# Mutating a minibinder against a DUF1772 protein

A largely hydrophobic, helical surface, edged with polar side chains, is where this 66-residue minibinder meets its target, a DUF1772-domain-containing protein from Tremellales. The binder has two helices joined by a loop. All structures and binding effects here are computed, not measured.

Target: MSLVLSPTTIKVVSFLAPTLSLTTSASILGYTFFISPLIISTTSDSASKGLAQLRPFFEGGKYIFPPSSVICTALWSVLAYSSPLHRTAYSIAAAGAFGILPFTSLYMIPVTNNKLLDLDDAAKRGDVTVDAKKEQVQALMETFGKQNLVRGGMFLVGGLVGLWSLLG

Starting binder: MTKEEAIKLIKKDAENDKEFVKEFKEIVPKKFMPDGKPSPYLTAVFDLILLLIDSEAEKEIEEIKK

A model of the two together, with the target as the first chain:
């Protein structure tokens, strides 16, 4: 594999790395700011409904956020390798993109996401006690929203650091 | 270097870079997708990268022909 890329490809990478980092981070953060409050409000009326509304975000996100993380990590890493002057900034951007993978797999999933999915599974099996647990469900949803804010924030800050360095 | 030589070099570089991207496009779904297959999102991103490489190469070629 060649370690040297053409000036054309460096230009394309320089455009896409910040664009994908910022659009992906905005998508992650959009859940916390706009979707989470609506789902938590729904859960006040019915925990079963709130859980059912949440599940598509978990199922859809696994096809978008991990591949975006990998692509952005690769794009910023190419820039870091190719630019000694800006290497630190591009490495920070790569770390911000990459970091969501272990943060999600090692922290969010075992601490929060699996509990919400187990509750949705129980509700779908007809377990009527799930609606009696609406405060517990809301607390987990609030925790997920905060964790999601952290992972989207890492991606965003890394992307902004990288973009600012591309402009200088 | 002649205009013809510069154009040939730009085309060769673009094809080499696209081959690198195509290798990555094959690897990423196998490693990072739940079903090992490209999603519409992932397909669109890789196709955009390939398209932009061609577009920039063509712009460079047109600049040389002026």

Each variant mutates the reference, the best binder so far, and is compared with it.

## L48A, I53T, E56R and E60T

Would these mutations change predicted binding? Yes, they weaken it. The variant cannot be placed reliably on the target. In the reference, second-helix residues E56 and E60 form a salt bridge with target K11 and a hydrogen bond with target T8, while L48 and I53 only graze the surface. No single mutation can be blamed.

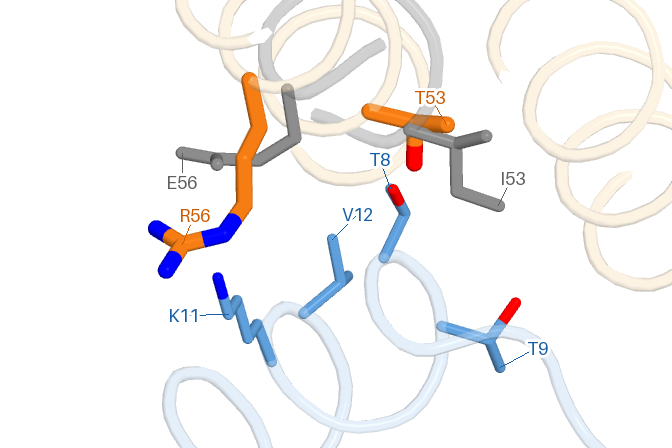
E56R and I53T beside target T8, T9, K11 and V12, with old side chains gray, new ones orange and target residues blue. The close-ups each come from a single predicted structure, whose polar contacts are dashed; the text counts only contacts that most of the models share.

## L9K

Does L9K compromise predicted binding? No, it is a large improvement and becomes the reference. Neither side chain at this first-helix position keeps contact with the target. Binder I53 and E60 gain packing against target V12 and T8, but the contacts do not explain how lysine helps.

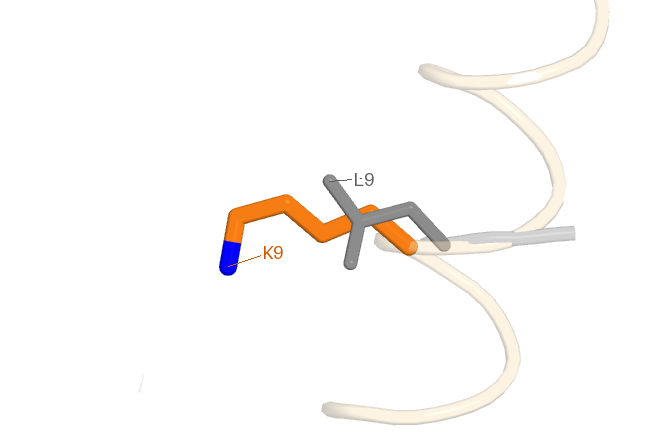
L9K, with no target residue near enough to show.

## L42M

Should I expect L42M to leave binding intact, or change it? Expect a change for the better, and this variant becomes the reference. In the second helix, leucine lies against target I71, whereas methionine reaches target P67. Binder loop residue S39 also gains packing and a backbone hydrogen bond with target Y63. The flexible side chain may let the loop settle closer.

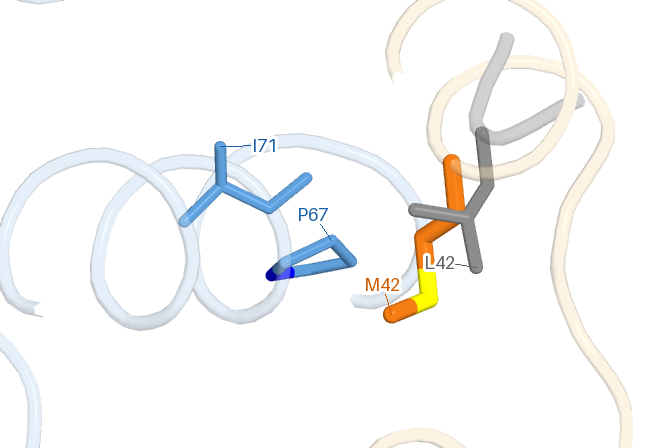
L42M with target P67 and I71.

## Y41M

Consider Y41M. Does it raise, lower or preserve predicted binding? It lowers it sharply. This second-helix tyrosine rests on target I64, P67 and S68 and hydrogen-bonds to S68. Methionine reaches target L20 but loses P67 and the hydrogen bond, while binder M33 and P34 slip off target Y63. The ring may brace this end of the interface.

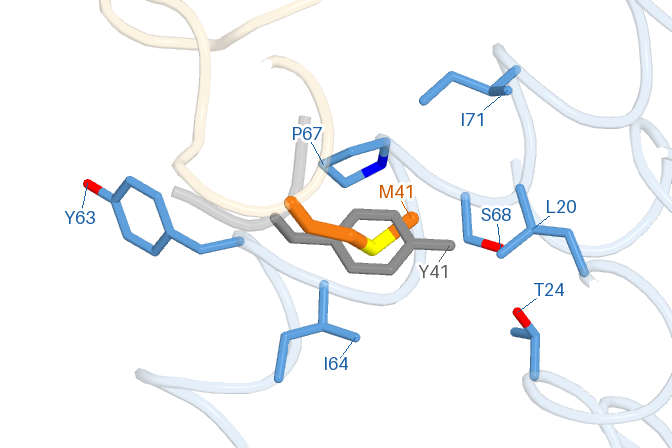
Y41M among target L20, I64, P67 and S68.

## E23R, M33R, F46W and E56L

Would this set alter predicted binding? Yes, it becomes much weaker, with no dependable bound arrangement. In the reference, E23 hardly meets the target, M33 covers target Y63 and P67, F46 touches target I71, and E56 pairs with target K11. Added charge or bulk at hydrophobic contacts could be responsible, but the effects cannot be separated.

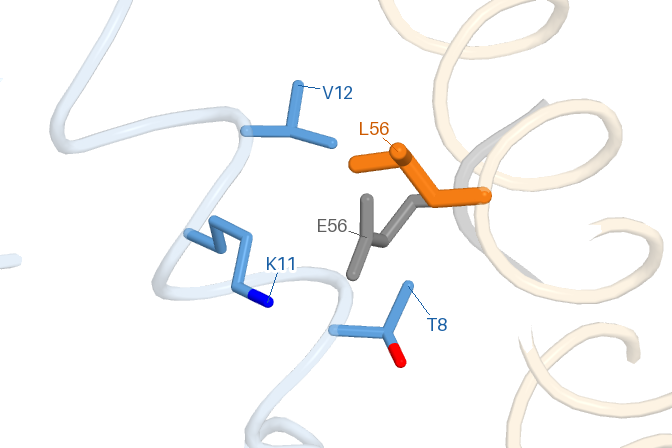
E56L beside target T8, K11 and V12.

## D17Y

Does D17Y compromise predicted binding? Yes, severely, leaving the binder's placement uncertain. From the first helix, aspartate hydrogen-bonds to the backbone of target S6 and the side chains of S6 and T9. A bulky tyrosine probably cannot reproduce this compact network where the target's helix begins.

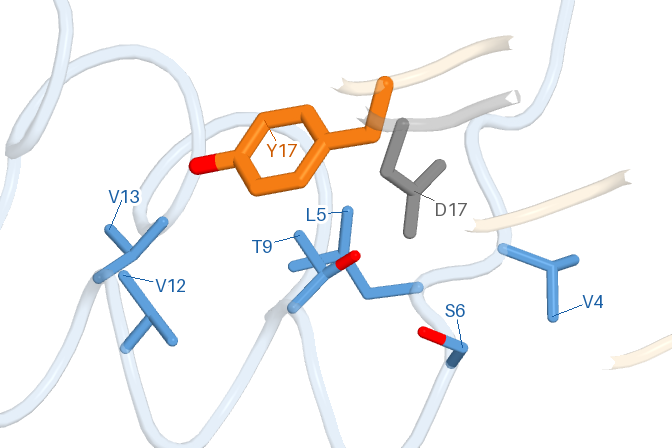
D17Y near target L5, S6 and T9.

## F20L

Should I expect F20L to change binding? No, the prediction is about the same, so the reference stays. Both side chains reach from the first helix to target M1 and L3, suggesting that this contact needs no aromatic ring.

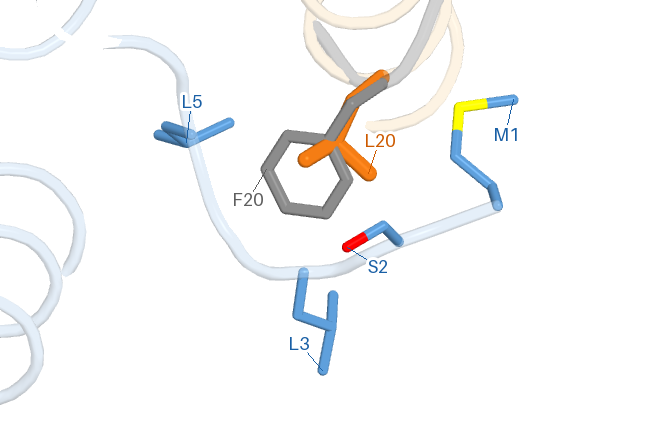
F20L with target M1, L3 and L5.

## V45A

Consider V45A. Does predicted binding rise, fall or hold? It falls. Valine in the second helix nestles against target L20 and I71, while alanine only brushes I71. Removing two methyl groups probably leaves a gap, which new contact between binder L48 and target L16 does not offset.

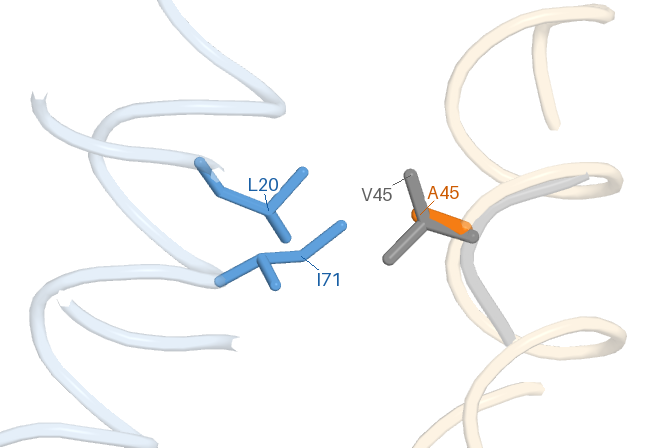
V45A with target L20 and I71.

## I10L, M33K, E56R and K59Q

Would these mutations leave predicted binding any different? Yes, far weaker. K33 gives up methionine's contacts with target Y63 and P67. R56 still touches target K11, but puts a like charge where there was a salt bridge. Q59 removes another like charge near K11, and L10 merely skims target T8. Positions 33 and 56 are plausible causes, though neither is isolated.

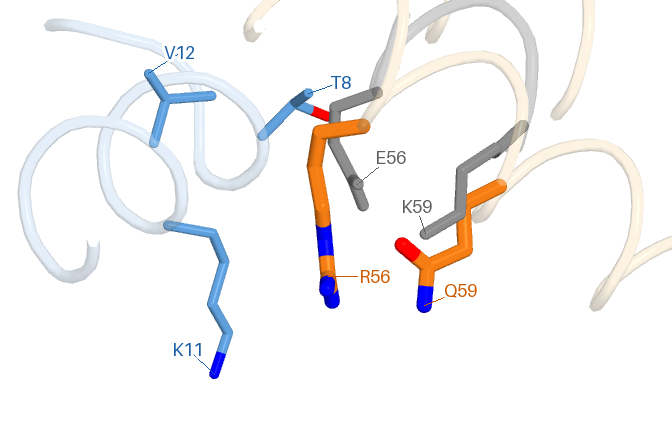
E56R and K59Q near target T8, K11 and V12.

## I10K, I53Y, A57G and E60V

Does this combination compromise predicted binding? Yes, greatly. Y53 spreads across target T8, T9 and V12 and hydrogen-bonds to T9, but V60 loses the bond to T8, and binder D17 loses its hold on the target S6 backbone. K10 and G57 make no lasting contact. Tyrosine may crowd D17, or glycine may loosen the helix.

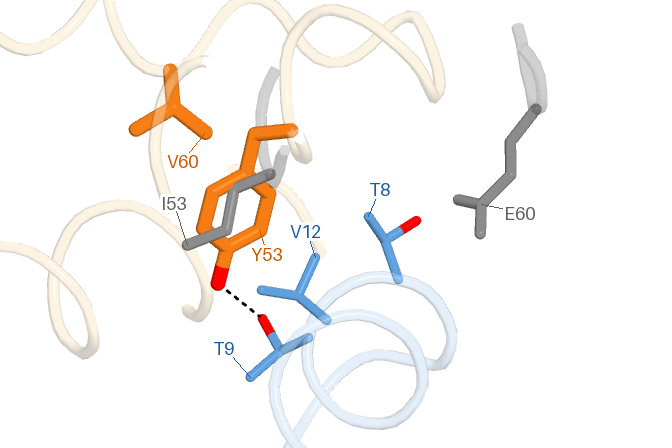
I53Y and E60V beside target T8, T9 and V12.

## D17E, F20W, A57S and E60K

Should I expect these mutations to leave binding intact? No, expect a large change for the worse. E17 retains the hydrogen bond to target T9 but loses those to S6, and W20 loses target M1 and L3. S57 stays clear of the target, while K60 still bonds to T8. Glutamate may be too long for the S6 site, although it is not tested alone.

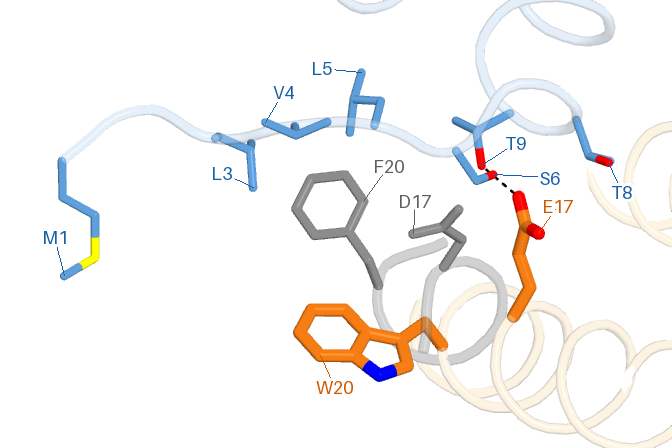
D17E and F20W near target M1, L3, S6 and T9.

## P29A, I49F, L51F and E56Q

Consider these mutations together. Do they raise, lower or preserve predicted binding? They raise it, and all are carried into the new reference. Where I49 touches target L16, F49 also reaches V12, V13 and L75. Q56 gives up the salt bridge but lies along target T8, K11 and V12, and binder K59 no longer sits close to K11. A29 and F51 make no persistent target contact. Broader hydrophobic packing may help, but the gain belongs to the set.

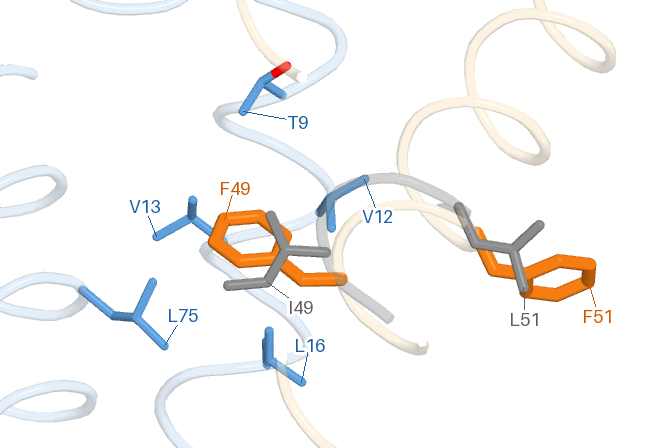
I49F and L51F with target V12, V13, L16 and L75.

## F49L

Would F49L make predicted binding any different? No, essentially not, and the reference keeps F49. Of the ring's contacts, leucine retains only target L16. The extra reach therefore seems dispensable and is unlikely to explain the previous gain alone.

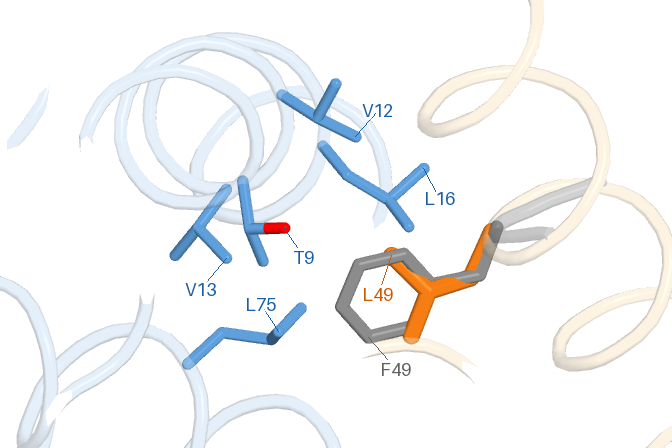
F49L with target V12, V13, L16 and L75.

## F20W, F32Y, M42V and F49S

Does this set compromise predicted binding? Yes, heavily. Small, polar S49 scarcely reaches target V12 and L16, W20 loses target L5, and binder D17 loses its bonds to target S6. Y32 and V42 keep their respective contacts with target V70 and P67. Vacating the hydrophobic patch may contribute, as may tryptophan's bulk.

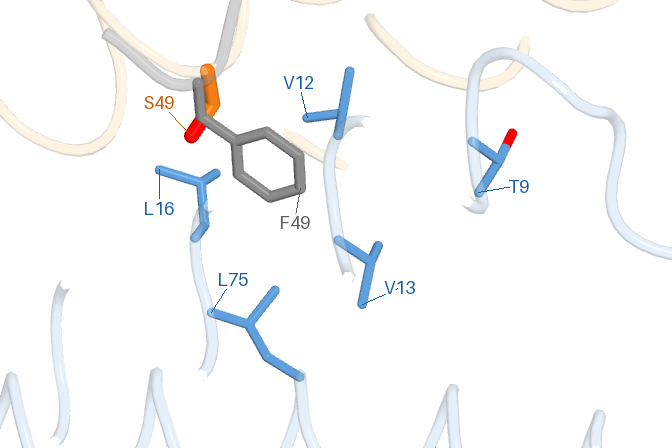
F49S with target V12, V13, L16 and L75.

## Y41F

Should I expect Y41F to change binding? No, it is predicted to stay about level, and Y41 is retained. Phenylalanine loses the hydrogen bond to target S68 but still rests on I64, P67 and S68. Alongside Y41M, this suggests that the ring matters more than the hydroxyl.

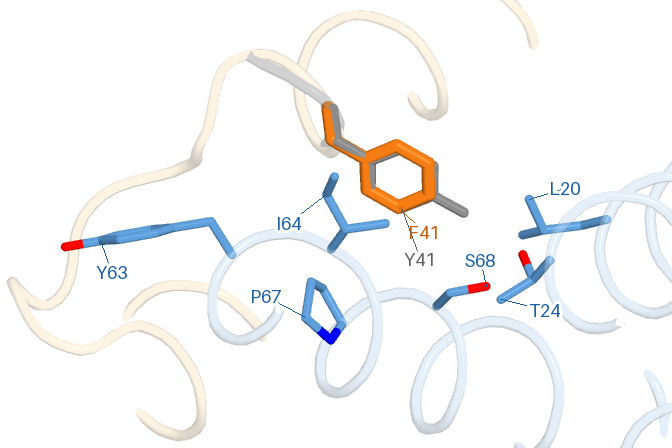
Y41F among target I64, P67 and S68.

## E60R

Consider E60R. Does it raise, lower or preserve predicted binding? It preserves it, and the reference stands. Near the end of the second helix, both residues touch and hydrogen-bond to target T8. Threonine's hydroxyl can donate or accept a hydrogen bond, which may explain why either charge works.

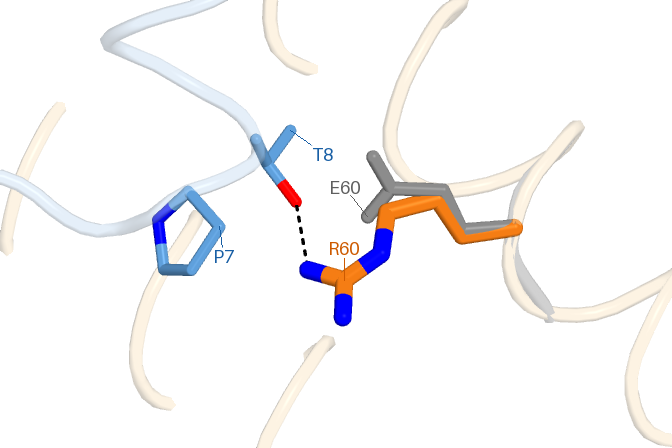
E60R beside target P7 and T8.

## What this target wants from a binder

The best design carries L9K, P29A, L42M, I49F, L51F and E56Q. It is predicted to bind far better than the starting binder, with a confidently modelled interface.

Final binder: MTKEEAIKKIKKDAENDKEFVKEFKEIVAKKFMPDGKPSPYMTAVFDLFLFLIDSQAEKEIEEIKK

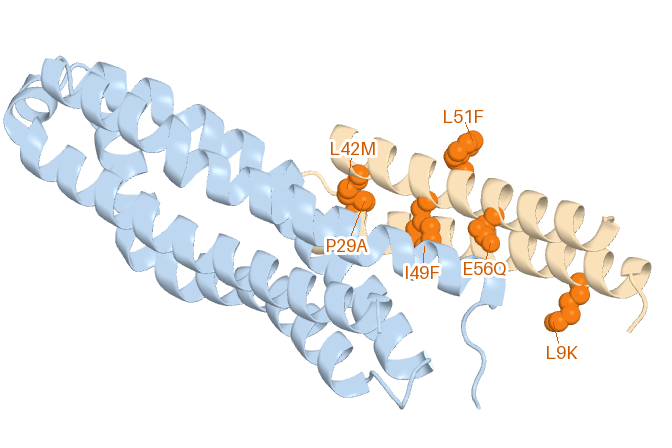
The final complex, with the target pale blue, the binder pale orange and mutated side chains as orange spheres.

The predictions favor a hydrophobic center with polar anchors. On the binder, they favor aspartate at 17 for target S6 and T9, an aromatic ring at 41 for target I64, P67 and S68, methionine over leucine at 42, and valine over alanine at 45 for target L20 and I71. Lysine at 9 helps, apparently indirectly.

Phenylalanine and leucine serve similarly at binder position 20, near the target's N-terminus, and at 49, against target L16. Position 60 accepts either glutamate or arginine for bonding to target T8, and the best design manages without a salt bridge at 56.

The predictions argue most clearly against tyrosine at binder position 17, losing the ring at 41 and shrinking 45. Positive charge at 33 or 56, tryptophan at 20 and serine at 49 also look unfavorable, though each appears only alongside other mutations.